The target is a bacterial DUF695 domain-containing protein.

Target sequence: MSFLSRLFDRSAPQPVQDQAVLIYLDGQGLPDEVYTDCDLMTLEEKLEYELGSGKLGVVDGNEVGPREITIFLYGADAEAMVRGIEPILREYPLCNGARVVVRRGAPGAELREFLVEA

Starting minibinder: QELETIEIDVEVDAESRREAYRIGLRIADELAREFDVEVGDMWIRQRKIDGEYYYRFTIRIPAEELRRLRQ

A model of the two together, with the target as the first chain:
């Protein structure tokens, strides 16, 4: 079994009581120059900077599909994470029209969501 | 009526998303050519663990193609 296969299997310890912010970006509906000029990795670096590497939360990767890009953020206080990253969401073009889901507890907890305004 | 799809997961050893995507597209092209299918949607999951990035590429084969191949 390869090392990579183990990384995607369910295993071992789960983090204690984490909150989440899930960012659903429009994967195809923005102008073409946004997708060529506004790199997803640059966005994640900006988000990581605003989250302070573990002070507010972490960027735990992304998933890029045909119509949607998802970025996964986890931390102790989802609302604090939203407040920290909000300027990036408003100003980085790849985030135009994004849907943001805020989970203030473990999976299954109550969600709230909002759209990023252009 | 009951549409089934197959999703093919490929772990890719890549140093960047751009490299992972290029590998995934090449695999999709090879599958399309080798099995005479049209591949459908594709996804890349990326995770960062201890400062390193890891990638999984997923390729969907539509149910219509699966039915065609069975005949």
């Amino acid at each position: 079994m390869s090392f990579l296969s183990r990384l995607f299997d369910r295993s071992a310890p789960q983090p204690v009581q984490d909150q989440a912010v899930l960012i659903y970006l429009d994967g195809q509906g923005l102008p073409d120059e946004v997708y060529t000029d506004c790199d997803l990795m640059t966005l994640e670096e900006k988000l990581e900077y605003e989250l302070g590497s573990g002070k507010l939360g972490v960027v735990d990767g992304n998933e890029v599909g045909p119509r949607e890009i998802t970025i996964f953020l986890y931390g102790a206080d989802a609302e604090a994470m939203v407040r920290g990253i909000e300027p990036i969401l408003r100003e980085y073009p790849l985030c135009n029209g994004a849907r943001v889901v805020v989970r203030r507890g473990a999976p299954g907890a109550e969600l709230r969501e909002f759209l990023v305004e252009a | 009526q009951e549409l089934e799809t197959i999703e093919i997961d490929v772990e890719v050893d890549a140093e960047s998303r751009r490299e992972a995507y290029r590998i995934g597209l090449r695999i999709a092209d090879e599958l399309a050519r080798e099995f005479d299918v049209e591949v459908g949607d594709m996804w890349i999951r990326q995770r960062k663990i201890d400062g390193e990035y890891y990638y999984r590429f997923t390729i969907r084969i539509p149910a219509e193609e699966l039915r065609r191949l069975r005949q």

All structures here are computed, and every gain, loss or tie in binding is a prediction, not a measurement.

What does R17->Y do in the binder's first helix, where the arginine touches target L40 and hydrogen-bonds to N62? Predicted affinity increases, and this variant becomes the template. The tyrosine lies against target V64, so its ring may help by covering that nonpolar side chain.

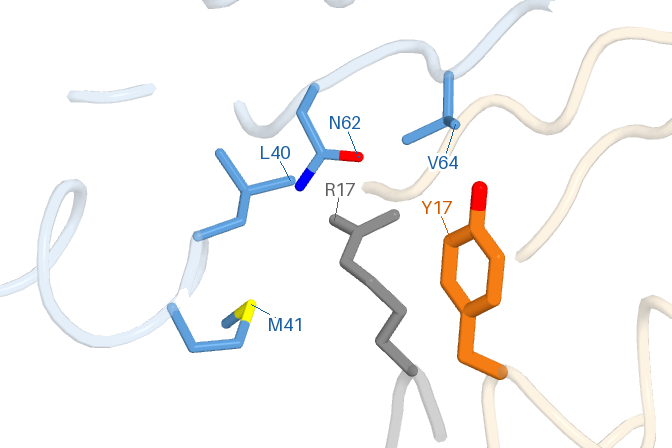
R17->Y near target L40, M41, N62 and V64, with the old side chain gray, the new one orange and target residues blue. Throughout, dashed lines are the polar contacts of just the one model drawn; the text follows the consensus of the predictions, so the two can differ.

Can Y21->F in the first helix and F57->W in the third strand matter, when neither original residue keeps in touch with the target? The variant ranks better and is the new template. The new rings make no lasting target contact either, so the interface contacts do not explain the gain, and neither substitution can be credited alone.

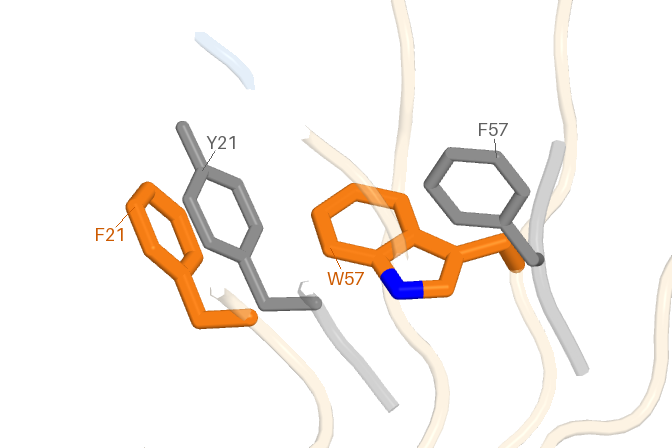
Y21->F and F57->W, with no target residue near enough to draw.

How does W43->V fare in the binder's second strand, where the tryptophan spreads over target E63, G65 and P66? It is expected to be a far weaker binder. Valine reaches only E63, and binder D41 also loses touch with P66. Glycine and proline offer a shallow surface that a broad ring can cover, and valine is probably too small for it.

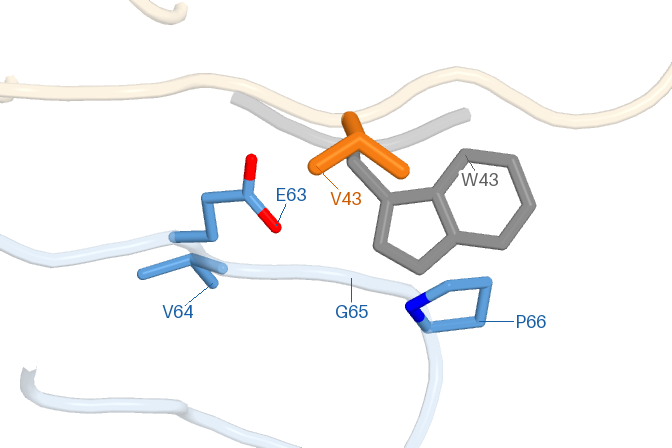
W43->V beside target E63, V64, G65 and P66.

What comes of combining Y17->R, Q46->M and Y55->F? In the template, binder Y17 touches target V64 and hydrogen-bonds to N62. Q46, in the second strand, meets target M41 and bonds to N62 through both backbone and side chain, while Y55, in the third, has no steady partner.

Predicted affinity increases greatly, and all three substitutions pass into the template. The binder settles into a shifted pose, where R17 forms salt bridges with target E44 and E48, lies against V59 and bonds to its backbone. M46 retains the M41 contact and the backbone bond to N62, and F55 only grazes target F8. Binder R18 now engages target D39 and M41, and binder D9 reaches L4, although binder D41 gives up P66 and R67. Pairing arginines with the target's acidic patch plausibly outweighs the losses, but no single substitution is isolated. Position 17 evidently has different partners in different poses.

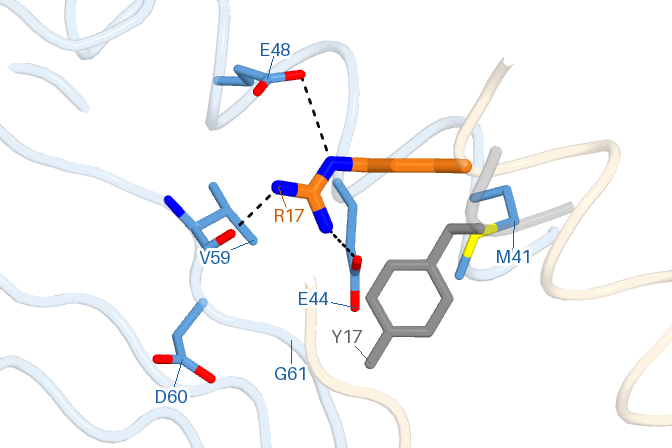
Y17->R with target M41, E44, E48 and V59, the old binder laid onto the new pose.

What about M42->H, M46->N and R56->Y together? Binder M42, in a loop, brushes target V64, G65 and P66, M46 has its contacts with M41 and N62, and R56, in the third strand, rests on target F8. The variant ranks far worse, so the template stands. H42 is as peripheral as the methionine was, N46 trades M41 for closer contact with N62, and Y56 finds no steady partner. Binder F21 also loses target V64, and R45 loses F8. Reduced nonpolar contact is a likely cause, though the blame cannot be divided.

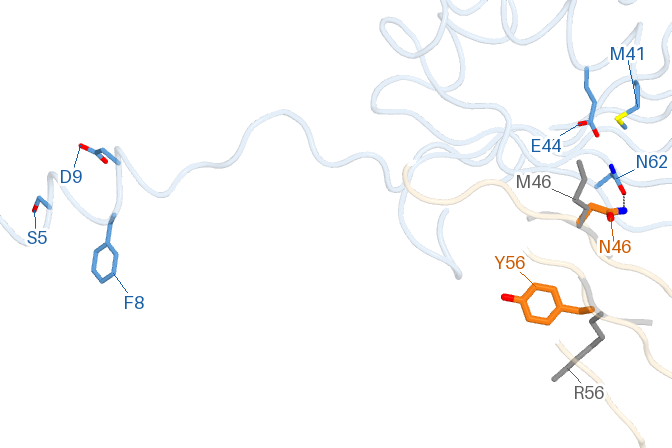
M46->N and R56->Y among target F8, M41, E44 and N62.

How does the binder respond to F21->N with G40->L? In the current pose its F21 nestles against target L40, M41 and V64, while the loop residue G40 just skims P66. Predicted affinity decreases sharply. Neither new residue holds a target contact, the pose moves, and binder R17 loses its salt bridges to E44 and E48. Binder R26 also comes close to the like-charged target R6. A small polar residue probably cannot replace phenylalanine on this hydrophobic patch, though L40 in the binder may contribute too.

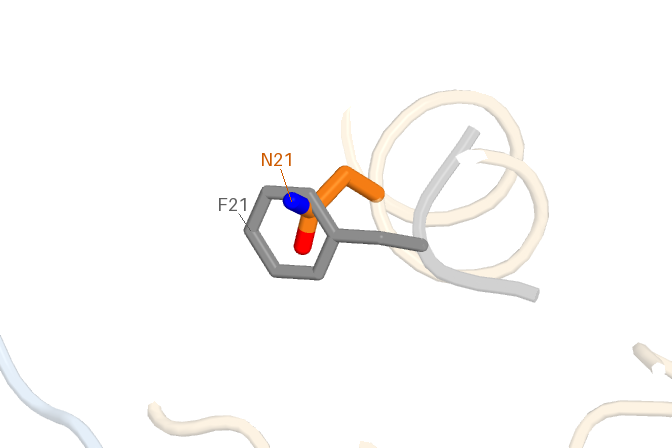
F21->N, with the old binder laid onto the new pose and no target residue close enough to show.

What is the effect of M46->Y and K48->R in the second strand? Binder M46 touches target M41, and K48 forms a salt bridge with E48 and a backbone bond with D60. The variant ranks about level with the template and is not adopted. Y46 leaves M41 for target E44, G61 and N62, hydrogen-bonding to E44. R48 lacks the bridge to E48, and binder R17 loses its bridge to E44. Both positions keep their backbone bonds, and the tyrosine's new contacts may offset the losses.

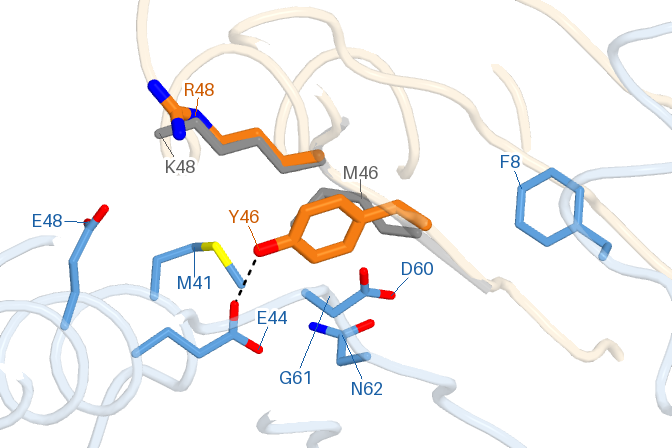
M46->Y and K48->R near target M41, E44, E48, D60 and N62.

Where do F21->N, R47->I and R56->F lead? Binder F21 covers the hydrophobic patch and R56 leans on target F8. R47, in the second strand, also touches F8, while bonding to the backbone of L7 and forming a salt bridge with D60. A much weaker binder is expected. In the altered pose, N21 retains only target M41, I47 scarcely reaches D60 and G61, and F56 lies on F3. Binder R45 loses its own bridge to D60. Both nonpolar coverage and charge pairing diminish, and either could account for the drop.

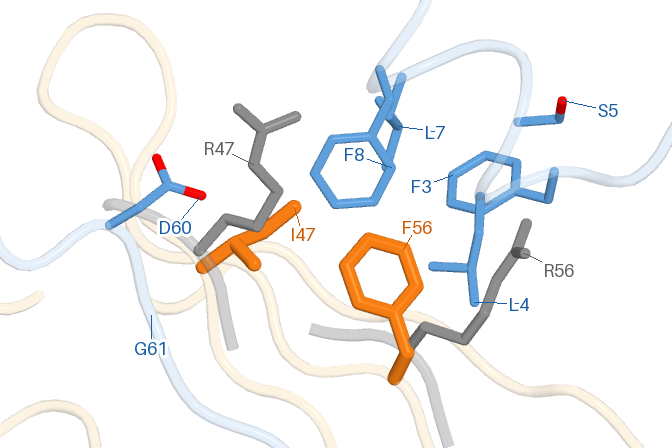
R47->I and R56->F with target F3, L7, F8, D60 and G61.

What happens with R18->S and M46->Q? In the first helix, binder R18 forms salt bridges with target D39 and E45, hydrogen-bonds to T42 and touches M41, as M46 does. Predicted affinity falls steeply. S18 has no lasting contact, and Q46 bonds to target N62 but misses M41. Losing the arginine's network probably matters, yet both substitutions uncover M41, so their effects cannot be separated.

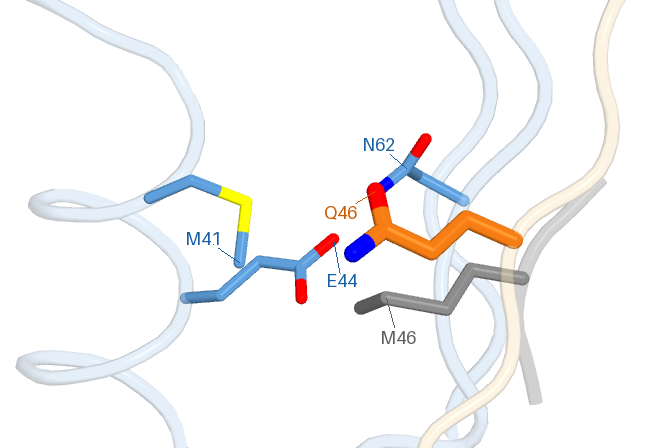
M46->Q beside target M41, E44 and N62.

And G40->S alone, where the binder's loop lightly touches target P66? Predicted affinity is essentially unchanged, and the template keeps glycine. Serine makes the same faint contact, suggesting that a small side chain here neither helps nor obstructs.

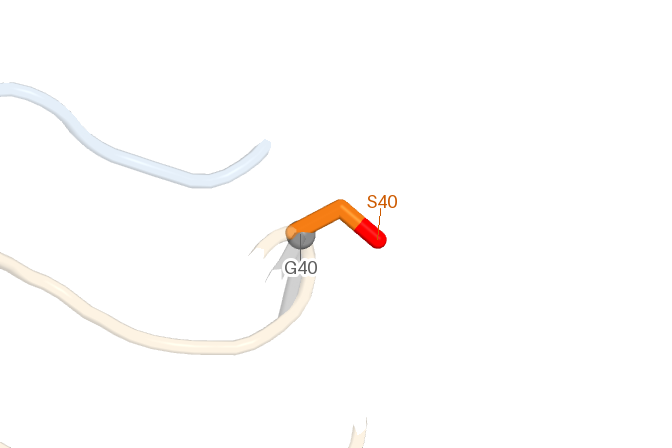
G40->S, with no target residue within drawing range.

How do R17->Y, I44->P and R47->V work in combination? Binder R17 pairs with target E44 and E48, R47 pairs with D60, and I44, in the second strand, makes a backbone hydrogen bond with V64. The variant ranks far worse, and the prediction cannot place it on the target with confidence, so no new contacts can be read. Proline lacks a backbone NH and may disrupt the strand pairing, while the other substitutions remove positive charges. Tyrosine at 17 helped earlier, but in another pose and without these companions.

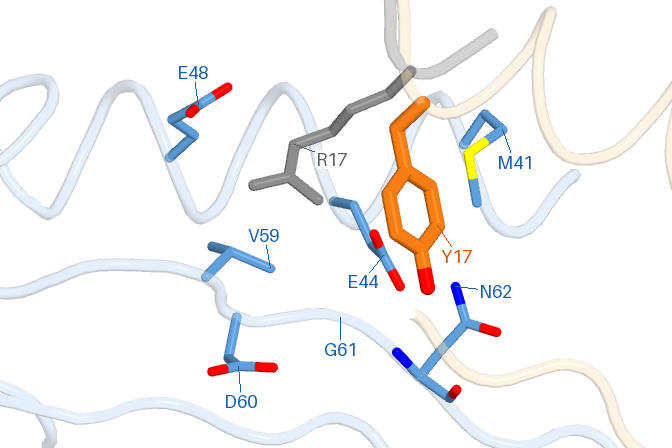
R17->Y near target E44, E48, V59 and N62, the variant laid onto the earlier design's pose.

What does V10->Y bring to the binder's first strand, where valine only brushes target L4? The ranking stays much the same, and valine remains. Tyrosine touches L4 just as lightly, so its extra bulk apparently finds little to cover.

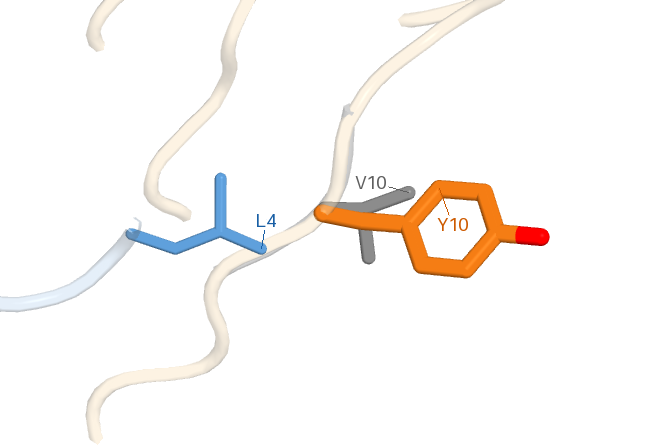
V10->Y next to target L4.

What if I49->N accompanies R56->Y? Binder I49, in the second strand, sits against target L7, and R56 against F8. This variant is expected to bind far more weakly. Neither replacement keeps a steady contact, binder D9 loses target L4, and R45 loses F8 and D60. The grip on the target's N-terminal helix seems to loosen, though either substitution could be responsible.

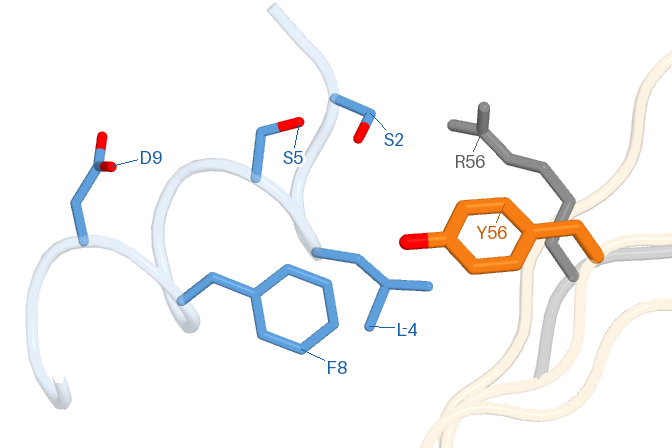
R56->Y beside target L4, S5, F8 and D9.

How does R47->H do by itself, given the arginine's contacts with target L7, F8 and D60? Predicted affinity decreases. Histidine still touches D60, but with a hydrogen bond in place of the salt bridge, and it misses L7 and F8. Binder D9 and R45 shed contacts as well. Arginine's reach and charge probably let it connect the target's N-terminal helix and strand as the shorter, mostly neutral histidine cannot.

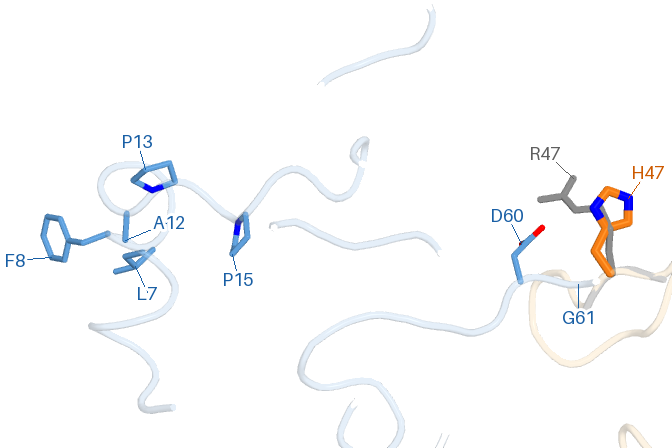
R47->H among target L7, F8, D60 and G61.

What follows from D9->Y in the first strand, where the binder's aspartate touches target L4? The variant ranks about the same and is not carried forward. Tyrosine extends over target L4, S5 and F8, and binder R56 gains a salt bridge with E63. The contacts do not explain why this wider interface brings no clear benefit.

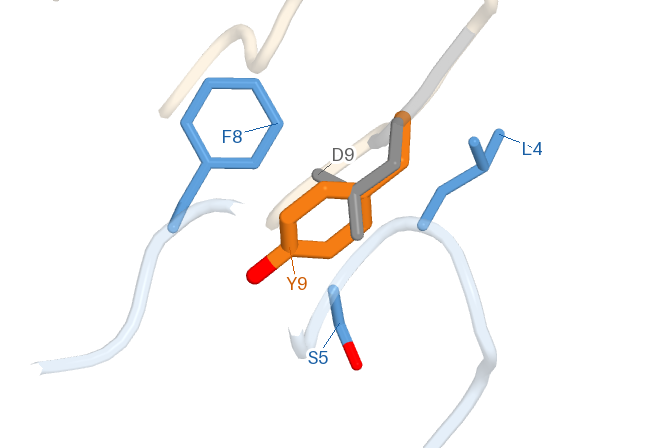
D9->Y with target L4, S5 and F8.

What does R17->S do on its own, replacing the binder arginine that engages target E44, E48 and V59? A weaker binder is expected. Serine merely grazes target M41. With no other substitution involved, this supports the inference that a long, positive side chain is useful here in the template's pose.

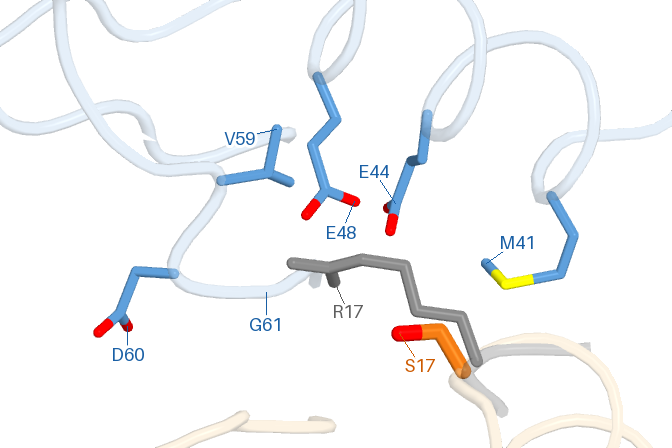
R17->S near target M41, E44, E48 and V59.

The best design overall is the template set by the fourth variant. It ranks far better than the start, has a confidently predicted interface, and carries the net substitutions Y21->F, Q46->M, Y55->F and F57->W.

Final sequence: QELETIEIDVEVDAESRREAFRIGLRIADELAREFDVEVGDMWIRMRKIDGEYYFRWTIRIPAEELRRLRQ

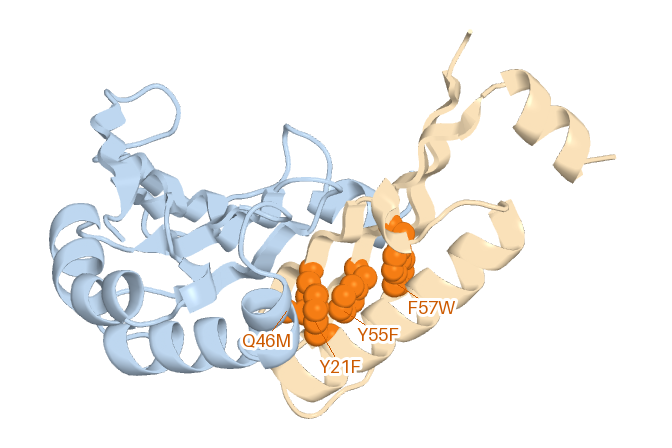
The final complex, with the target pale blue, the binder pale orange and side chains that differ from the start as orange spheres.

So what does this target want from a binder? The predictions favor a strand that pairs with the backbone of target D60, N62 and V64 through binder positions 48, 46 and 44, supported by long, positive side chains. Binder R17 serves target E44 and E48, R18 serves D39 and E45, and R45 and R47 serve D60. They also favor a broad ring at 43 over target G65 and P66, phenylalanine at 21 against L40, M41 and V64, and methionine at 46 against M41, although tyrosine there is tolerated alongside R48. Binder I49, Y54 and R56 cover the hydrophobic face of the target's N-terminal helix.

The clearest things to avoid, each tested alone, are valine at 43, histidine at 47 and, in the final pose, serine at 17. Small polar residues at 18, 21, 46 or 49, aromatics at 56 and proline at 44 are disfavored only on the evidence of combined substitutions. Tyrosine at 9 or 10 and serine at 40 are tolerated but bring no predicted gain.